# Designing a nanobody against the Rho-binding antiterminator

The starting design is a 119-residue nanobody (VHH) set against the strands and a C-terminal loop of its target, the Rho-binding antiterminator. Structures and effects on binding are all computed, so treat them as plausible estimates that no experiment has checked.

Target sequence: MPNVSPATASYSVQGMLREYLGSGQLTEVIYRDSAGQVCQVHDVIRDLCSRAGQDFLLLGRGTLLPFDHVITINGRLLTDSAG

Starting nanobody: EVQLLESGGGLVQPGGSLRLSCAASGRTSNLLLMAWFRQAPGKERELVSEIFINGVTKYADSVKGRFTISRDNSKNTLYLQMNSLKPEDTAVYYCNAVDTTRSGVYDYWGQGTLVTVSS

Predicted structure:
């Protein structure tokens, strides 16, 4: 059985994403682009999926964001413990 | 409305150490993260390290174990302790800060400080 949950996602991140997946709600995503610039997008979150060991956030417009480039979703950091 | 000023760059021999500082001024109380980037001649700017408001740190693989990012909240100053320096660490190092408000996300950059590692 394929596990569609990303292997690197923490429990609290998976719970947060469970709230948004399939909801149709516009969601604020803040991320770094490939040049390191911080960008903001508002879109629905369709899925969090894995390809070749990398996790991606699939947005409503078809955009795939590498999950390790995502900073916040609706203002909540994707880091959930002190390092 | 955040100003960043880097310092601490210079010429150092391989195996040496440097400590970079980035003084932040202006509206600094709720920065989401601060980071160090570097750019070597002819190469793209790359993320070196970042520290988030919740205290989590991240490092590029090439610097793990050698570099340490830290922040002194009382001085609004970001640091990068650079140990065991190699010639490939030669670059201009930039301080970066990210702020979010209800009006959007703001991305601030310093002017850079040059680090040269050469025998």
């Amino acid at each position: 059985m394929p596990n569609v949950s990303p292997a690197t996602a923490s429990y609290s991140v998976q719970g947060m994403l469970r709230e948004y997946l399939g909801s149709g709600q516009l969601t604020e995503v803040i991320y770094r682009d490939s040049a390191g610039q911080v960008c903001q997008v508002h879109d629905v979150i369709r899925d969090l999926c894995s390809r070749a060991g990398q996790d991606f956030l699939l947005l409503g417009r078809g955009t795939l964001l590498p999950f390790d480039h995502v900073i916040t979703i609706n203002g909540r950091l994707l880091t959930d413990s002190a390092g | 409305e955040v100003q960043l000023l880097e310092s601490g760059g210079g010429l150092v021999q391989p195996g040496g150490s440097l400590r970079l500082s980035c003084a932040a001024s202006g509206r600094t109380s709720n920065l989401l993260l601060m980071a160090w980037f570097r750019q070597a001649p002819g190469k793209e700017r790359e993320l070196v390290s970042e520290i988030f408001i919740n205290g989590v740190t991240k490092y590029a693989d090439s610097v793990k174990g050698r570099f340490t990012i830290s922040r002194d909240n009382s001085k609004n100053t970001l640091y990068l302790q650079m140990n065991s320096l190699k010639p490939e660490d030669t670059a201009v190092y930039y301080c970066n800060a990210v702020d979010t408000t209800r009006s959007g996300v703001y991305d601030y950059w310093g002017q850079g400080t040059l680090v040269t590692v050469s025998s």

Residues are numbered sequentially along each chain, not by an antibody scheme. The target's Arg32 forms a salt bridge with the nanobody's Glu50, hydrogen-bonds to its Asn96 and rests against its Phe37. In CDR1, Leu32 and Leu33 cover target Ile71. In CDR2, Phe52, Asn54 and Val56 meet the target loop from Leu77 to Ala82. In CDR3, Val98 and Val105 lie against target Val38.

Each round mutates the template, meaning the best nanobody so far, and is compared with it.

## CDR3 and the target's strands

Round 1. What does Val98 to Ala do in CDR3?

Result: The mutation is expected to enhance affinity, and it enters the template. Both side chains contact target Val38, so the contacts alone do not explain the gain. Alanine may simply fit a tight space more easily than branched valine.

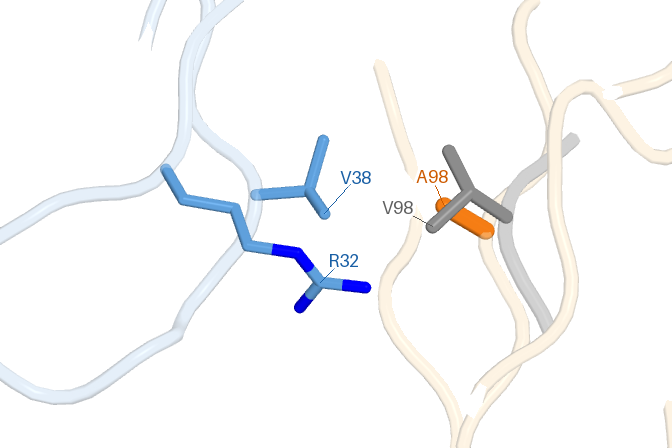
Val98 to Ala beside target Arg32 and Val38, with the old side chain gray, the new one orange and target residues blue. Dashes in these pictures mark polar contacts in a single prediction; a bond that most other predictions lack is treated as absent in the text.

Round 2. What happens with Asp107 to Asn, also in CDR3?

Result: Predicted affinity rises, and Asn107 is carried forward. Like aspartate, it lies against target Gln37 and Val38 and hydrogen-bonds to the Val38 backbone. It adds a hydrogen bond to Gln37, as does the nanobody's Trp109, while Leu33 gains contact with target Arg32. A neutral amide can both donate and accept hydrogen bonds, which probably suits this uncharged patch.

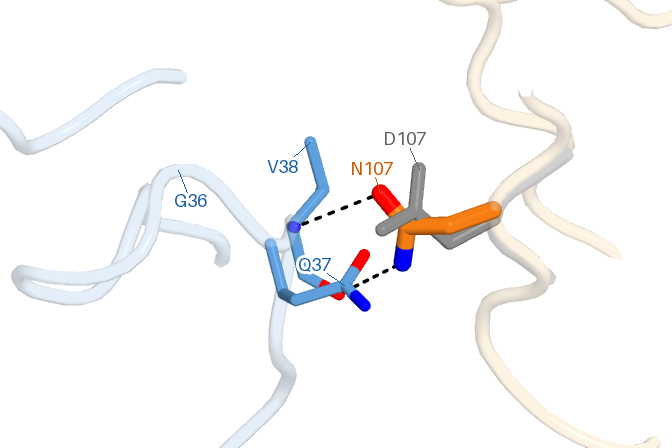
Asp107 to Asn near target Gly36, Gln37 and Val38.

Round 3. How does Asn96 to Leu fare at the base of CDR3?

Result: This mutation is expected to reduce affinity, so Asn96 stays. Leucine cannot make asparagine's hydrogen bond to target Arg32 and only grazes that residue. The nanobody's Leu33 and Phe37 also lose contact with the arginine, suggesting that a polar partner helps hold it in place.

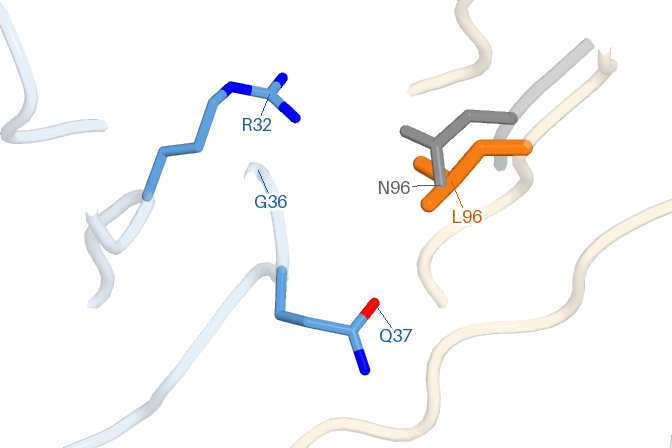
Asn96 to Leu near target Arg32, Gly36 and Gln37.

## The edges of the interface

Round 4. What is the effect of Lys58 to Tyr in CDR2?

Result: Affinity is expected to stay about the same, and the template keeps lysine. Lys58 only brushes target Asp68 and Thr79, and tyrosine finds no lasting contact. There seems to be little to lose here in this template.

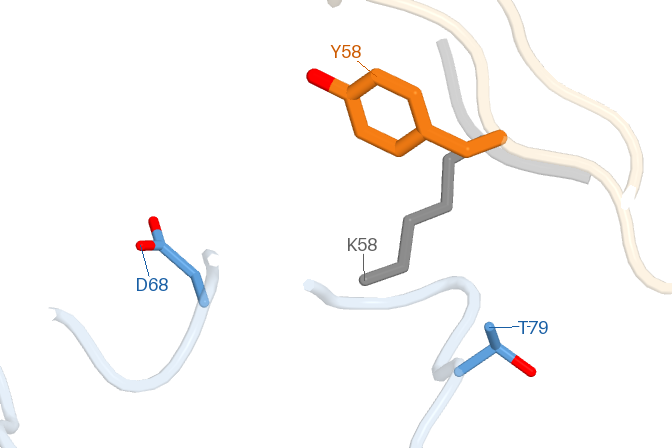
Lys58 to Tyr near target Asp68 and Thr79.

Round 5. What follows from Thr100 to Val, Ser103 to Gly and Gly104 to Thr, all in CDR3?

Result: Predicted affinity hardly moves, and none is kept. Contact with target Ile30 fades at position 100, while the backbone of Gly103 gains a hydrogen bond to target Gln40. Position 104 skims Gln40 either way. The loss and gain may cancel, or both may be minor.

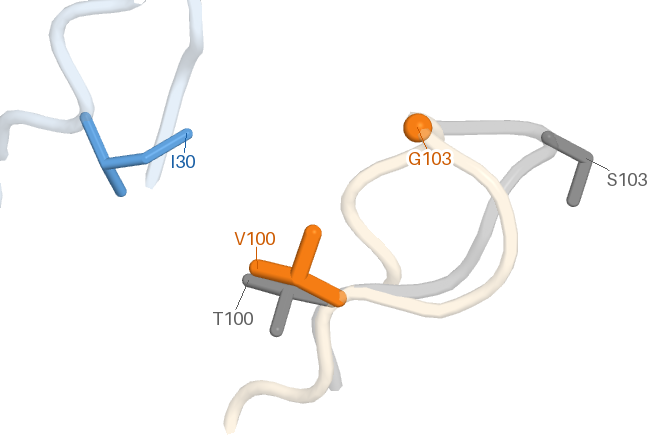
Thr100 to Val and Ser103 to Gly, with target Ile30.

Round 6. What about Gly104 to Asn alone?

Result: No real change in affinity is expected, so glycine remains. Asparagine could in principle pair with target Gln40, but it stays as loosely in touch as glycine. A hydrogen bond gained elsewhere, from the nanobody's Asn54 to target Thr79, brings no evident benefit.

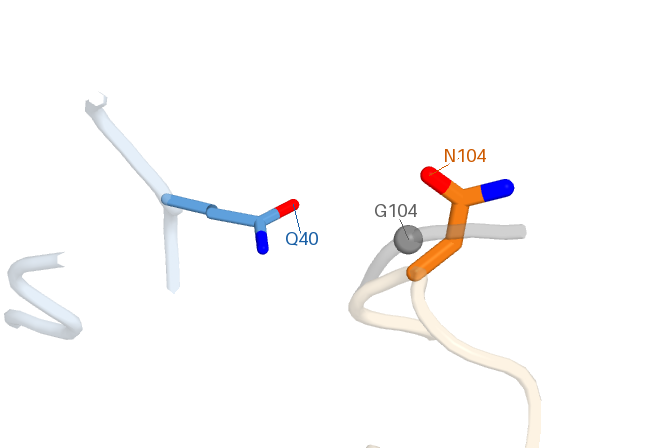
Gly104 to Asn beside target Gln40.

## Across the binding face

Round 7. How do Leu32 to Glu in CDR1, Phe52 to Leu in CDR2 and Asn107 to Tyr in CDR3 act together?

Result: They are expected to reduce affinity sharply and are dropped. The variant cannot be placed reliably, so its contacts are unknown. In the template, Leu32 and Phe52 cover target Ile71, Phe52 also meets Leu77 and Thr79, and Asn107 bonds to the Gln37–Val38 strand. A charge on a hydrophobic patch, a lost ring or a crowded strand could each be responsible.

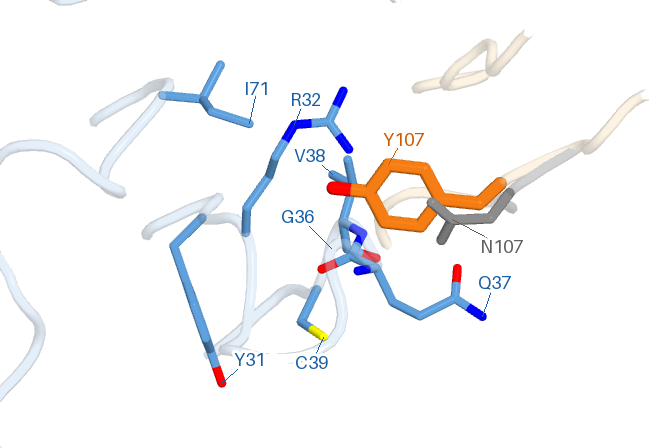
Asn107 to Tyr, with the variant laid onto the template's pose, near target Arg32, Gln37 and Val38.

Round 8. What comes of Glu50 to Gly, Phe52 to Ser and Val56 to Asn in CDR2?

Result: Predicted affinity falls steeply, and the template stands. The salt bridge to target Arg32 disappears, and of Phe52's partners serine keeps only Leu77. Asn56 adds hydrogen bonds to the backbone of target Thr79 and Ser81, and the nanobody's Arg45 and Lys58 find backbone partners too. These apparently cannot replace the charge pair and aromatic packing, though no single mutation can be blamed.

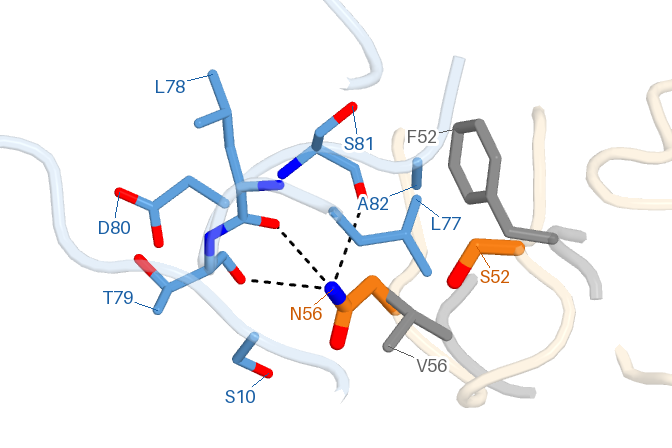
Val56 to Asn and Phe52 to Ser beside the target loop from Leu77 to Ala82.

Round 9. What does Asn107 to Val do?

Result: Lower affinity is expected, so asparagine is retained. Valine loses the hydrogen bonds to target Gln37 and the Val38 backbone, and hardly reaches Val38. The nanobody's Asn96 and Trp109 lose their bonds to target Arg32 and Gln37, although its Leu47 gains contact with Arg32. Asn107 seems to support a wider polar network.

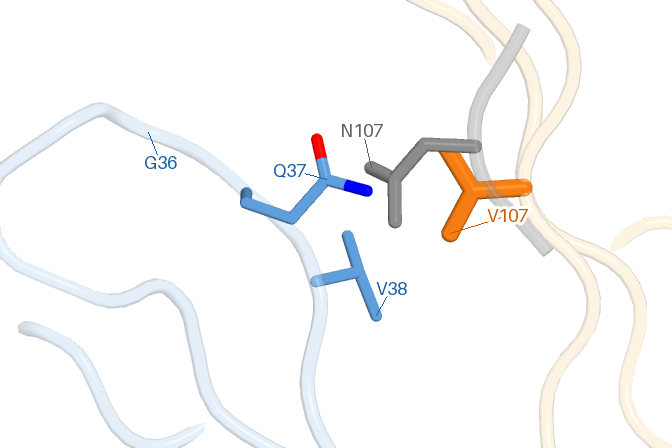
Asn107 to Val near target Gly36, Gln37 and Val38.

Round 10. What happens with Met34 to Leu in CDR1, plus Ile53 to Val and Val56 to Gly in CDR2?

Result: The set is expected to enhance affinity, and all three join the template. Position 34 makes no lasting target contact, and position 53 only brushes target Leu77, before and after. Gly56 trades valine's packing against target Thr79 for light contact along Thr79 to Ala82. The nanobody's Asn54 now meets target Ser81, and its Lys58 hydrogen-bonds to the backbone of target Asp68. Glycine may let the loops settle together, but the credit cannot be divided.

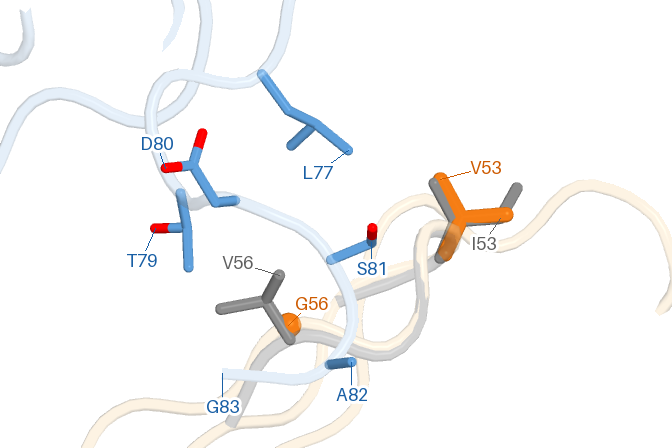
Val56 to Gly and Ile53 to Val beside target Leu77 and Thr79 to Gly83.

## The end of CDR1 and the length of CDR3

Round 11. How does Ala35 to Pro fare at the end of CDR1?

Result: A large loss of affinity is predicted, and alanine stays. No dependable binding arrangement emerges. Ala35 has only marginal contact with target Arg32, which hardly explains the loss. Proline restricts the backbone and lacks an amide hydrogen, so it may distort the nanobody's own strand.

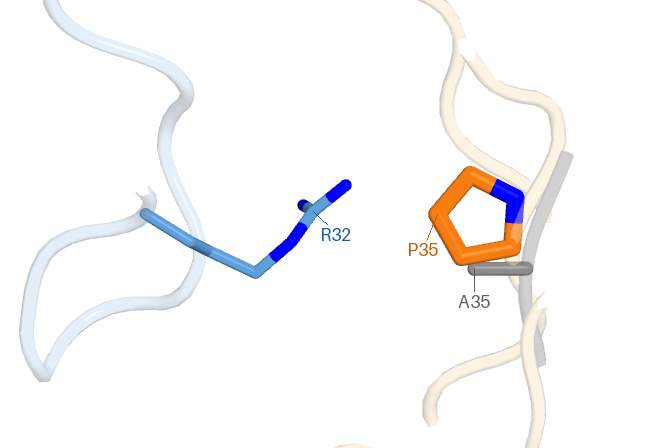
Ala35 to Pro near target Arg32.

Round 12. What is the effect of Asn107 to Trp?

Result: It is expected to reduce affinity greatly and is not kept. Tryptophan preserves the contact and backbone hydrogen bond with target Val38. However, both it and the nanobody's Trp109 lose hold of target Gln37, and Asn96 loses its bond to target Arg32. The bulky ring probably displaces its neighbours.

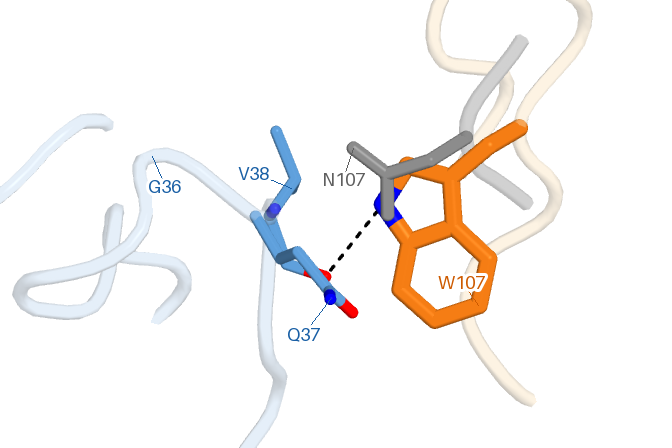
Asn107 to Trp near target Gly36, Gln37 and Val38.

Round 13. What does Asn107 to Val do in the present template?

Result: As in round 9, predicted affinity drops and Asn107 remains. The hydrogen bond to the backbone of target Val38 goes, and the nanobody's Trp109 parts from target Gln37. Valine is close to asparagine in size, so compactness without a polar group appears insufficient.

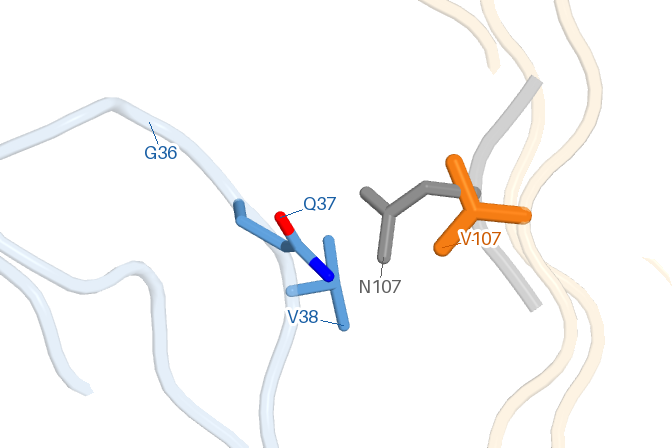
Asn107 to Val in the updated template, near target Gly36, Gln37 and Val38.

Round 14. What about Gly104 to Thr on its own?

Result: Expected affinity is essentially unchanged, and the template keeps glycine. Threonine likewise only skims target Gln40, while the nanobody's Leu32 picks up target Thr72 to no clear advantage. Together with round 6, this suggests a tolerant edge position.

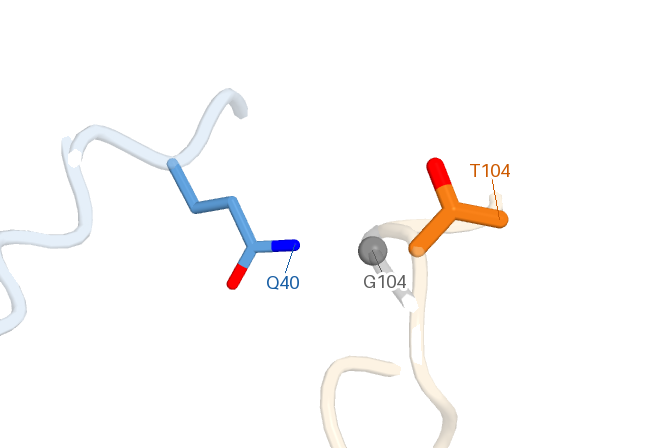
Gly104 to Thr beside target Gln40.

## The CDR2 turn and its surroundings

Round 15. What follows from Leu32 to Thr in CDR1, Gly55 to Val in CDR2 and Ala98 to Phe in CDR3?

Result: Predicted affinity is far lower, and the set is discarded. The modelled complex is too uncertain to read. Threonine offers less hydrophobic surface than Leu32 presents to target Ile71. Valine adds bulk where Gly55 skirts target Ser81 and Ala82, and phenylalanine may overfill Ala98's place against target Val38. Any of these could contribute.

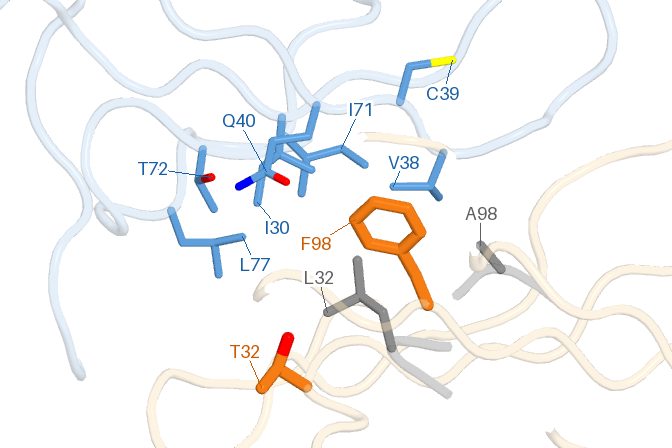
Ala98 to Phe and Leu32 to Thr, with target Ile30, Val38, Ile71 and Leu77.

Round 16. How do Glu50 to Tyr and Gly56 to Leu in CDR2 combine with Arg102 to Asn in CDR3?

Result: A steep reduction in affinity is expected, so none is adopted. The variant has no trustworthy placement. Tyrosine lacks the charge for Glu50's salt bridge with target Arg32, and leucine may crowd the target loop beside Gly56. Arg102 has no stable target contact, making it a less likely cause, though it is not tested alone.

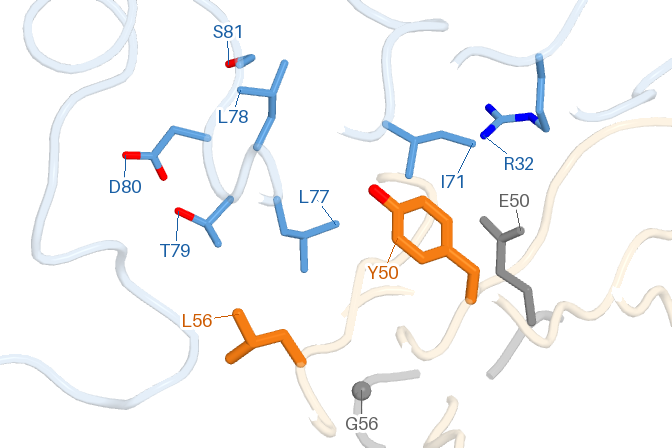
Gly56 to Leu and Glu50 to Tyr, with target Arg32, Ile71 and Leu77 to Ser81.

Round 17. What comes of Gly55 to Ala and Gly56 to Asn in CDR2, with Asn96 to Thr in CDR3?

Result: These are expected to reduce affinity markedly, leaving the template unchanged. Again the pose is unresolved. Both glycines lie lightly against target Ser81 and Ala82, and replacing them may strain the turn. Threonine is shorter than Asn96 and may miss target Arg32. The effects cannot be separated.

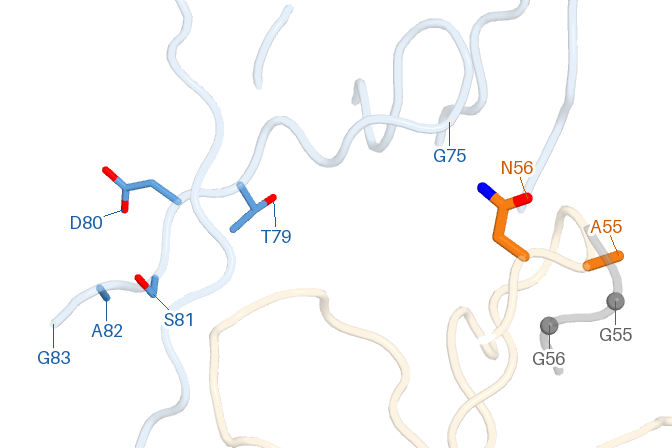
Gly56 to Asn and Gly55 to Ala beside target Thr79 to Gly83.

## The final design

The best design is the template from round 10, carrying Met34 to Leu, Ile53 to Val, Val56 to Gly, Val98 to Ala and Asp107 to Asn. Its predicted affinity is far higher than the starting design's, and its interface is modelled with confidence.

Final nanobody: EVQLLESGGGLVQPGGSLRLSCAASGRTSNLLLLAWFRQAPGKERELVSEIFVNGGTKYADSVKGRFTISRDNSKNTLYLQMNSLKPEDTAVYYCNAADTTRSGVYNYWGQGTLVTVSS

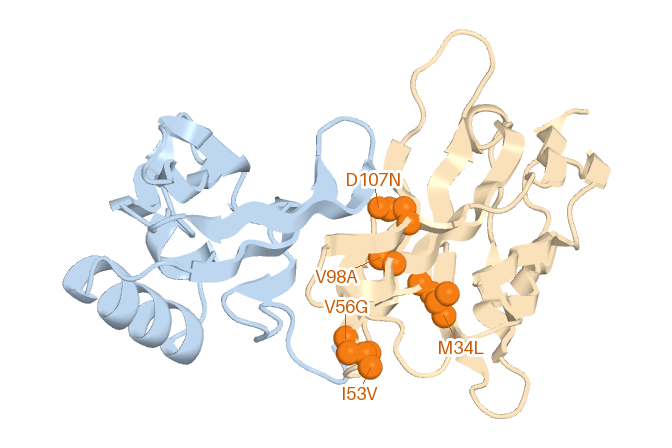
The final complex, with the target pale blue, the nanobody pale orange and side chains that differ from the start as orange spheres.

## What this target wants

Around target Arg32, the predictions favor an acidic Glu50 and a polar Asn96, with Leu33, Phe37 and Leu47 enclosing the arginine. Along target Gln37 and Val38, they favor a compact, neutral amide at nanobody position 107, Trp109 beside it and a small alanine at 98.

Target Ile71 and Leu77 appear to suit hydrophobic cover from the nanobody's Leu32, Leu33 and Phe52. The target loop beyond takes a backbone hydrogen bond from Asn54, with glycines at 55 and 56. Support for Leu32, Glu50, Phe52 and these glycines comes from combined mutations, so it is less certain. Nanobody position 104 tolerates small polar residues without predicted gain.

The predictions argue against proline at 35, leucine at 96, valine or a large aromatic at 107, and giving up the salt bridge and aromatic packing for hydrogen bonds at the edge.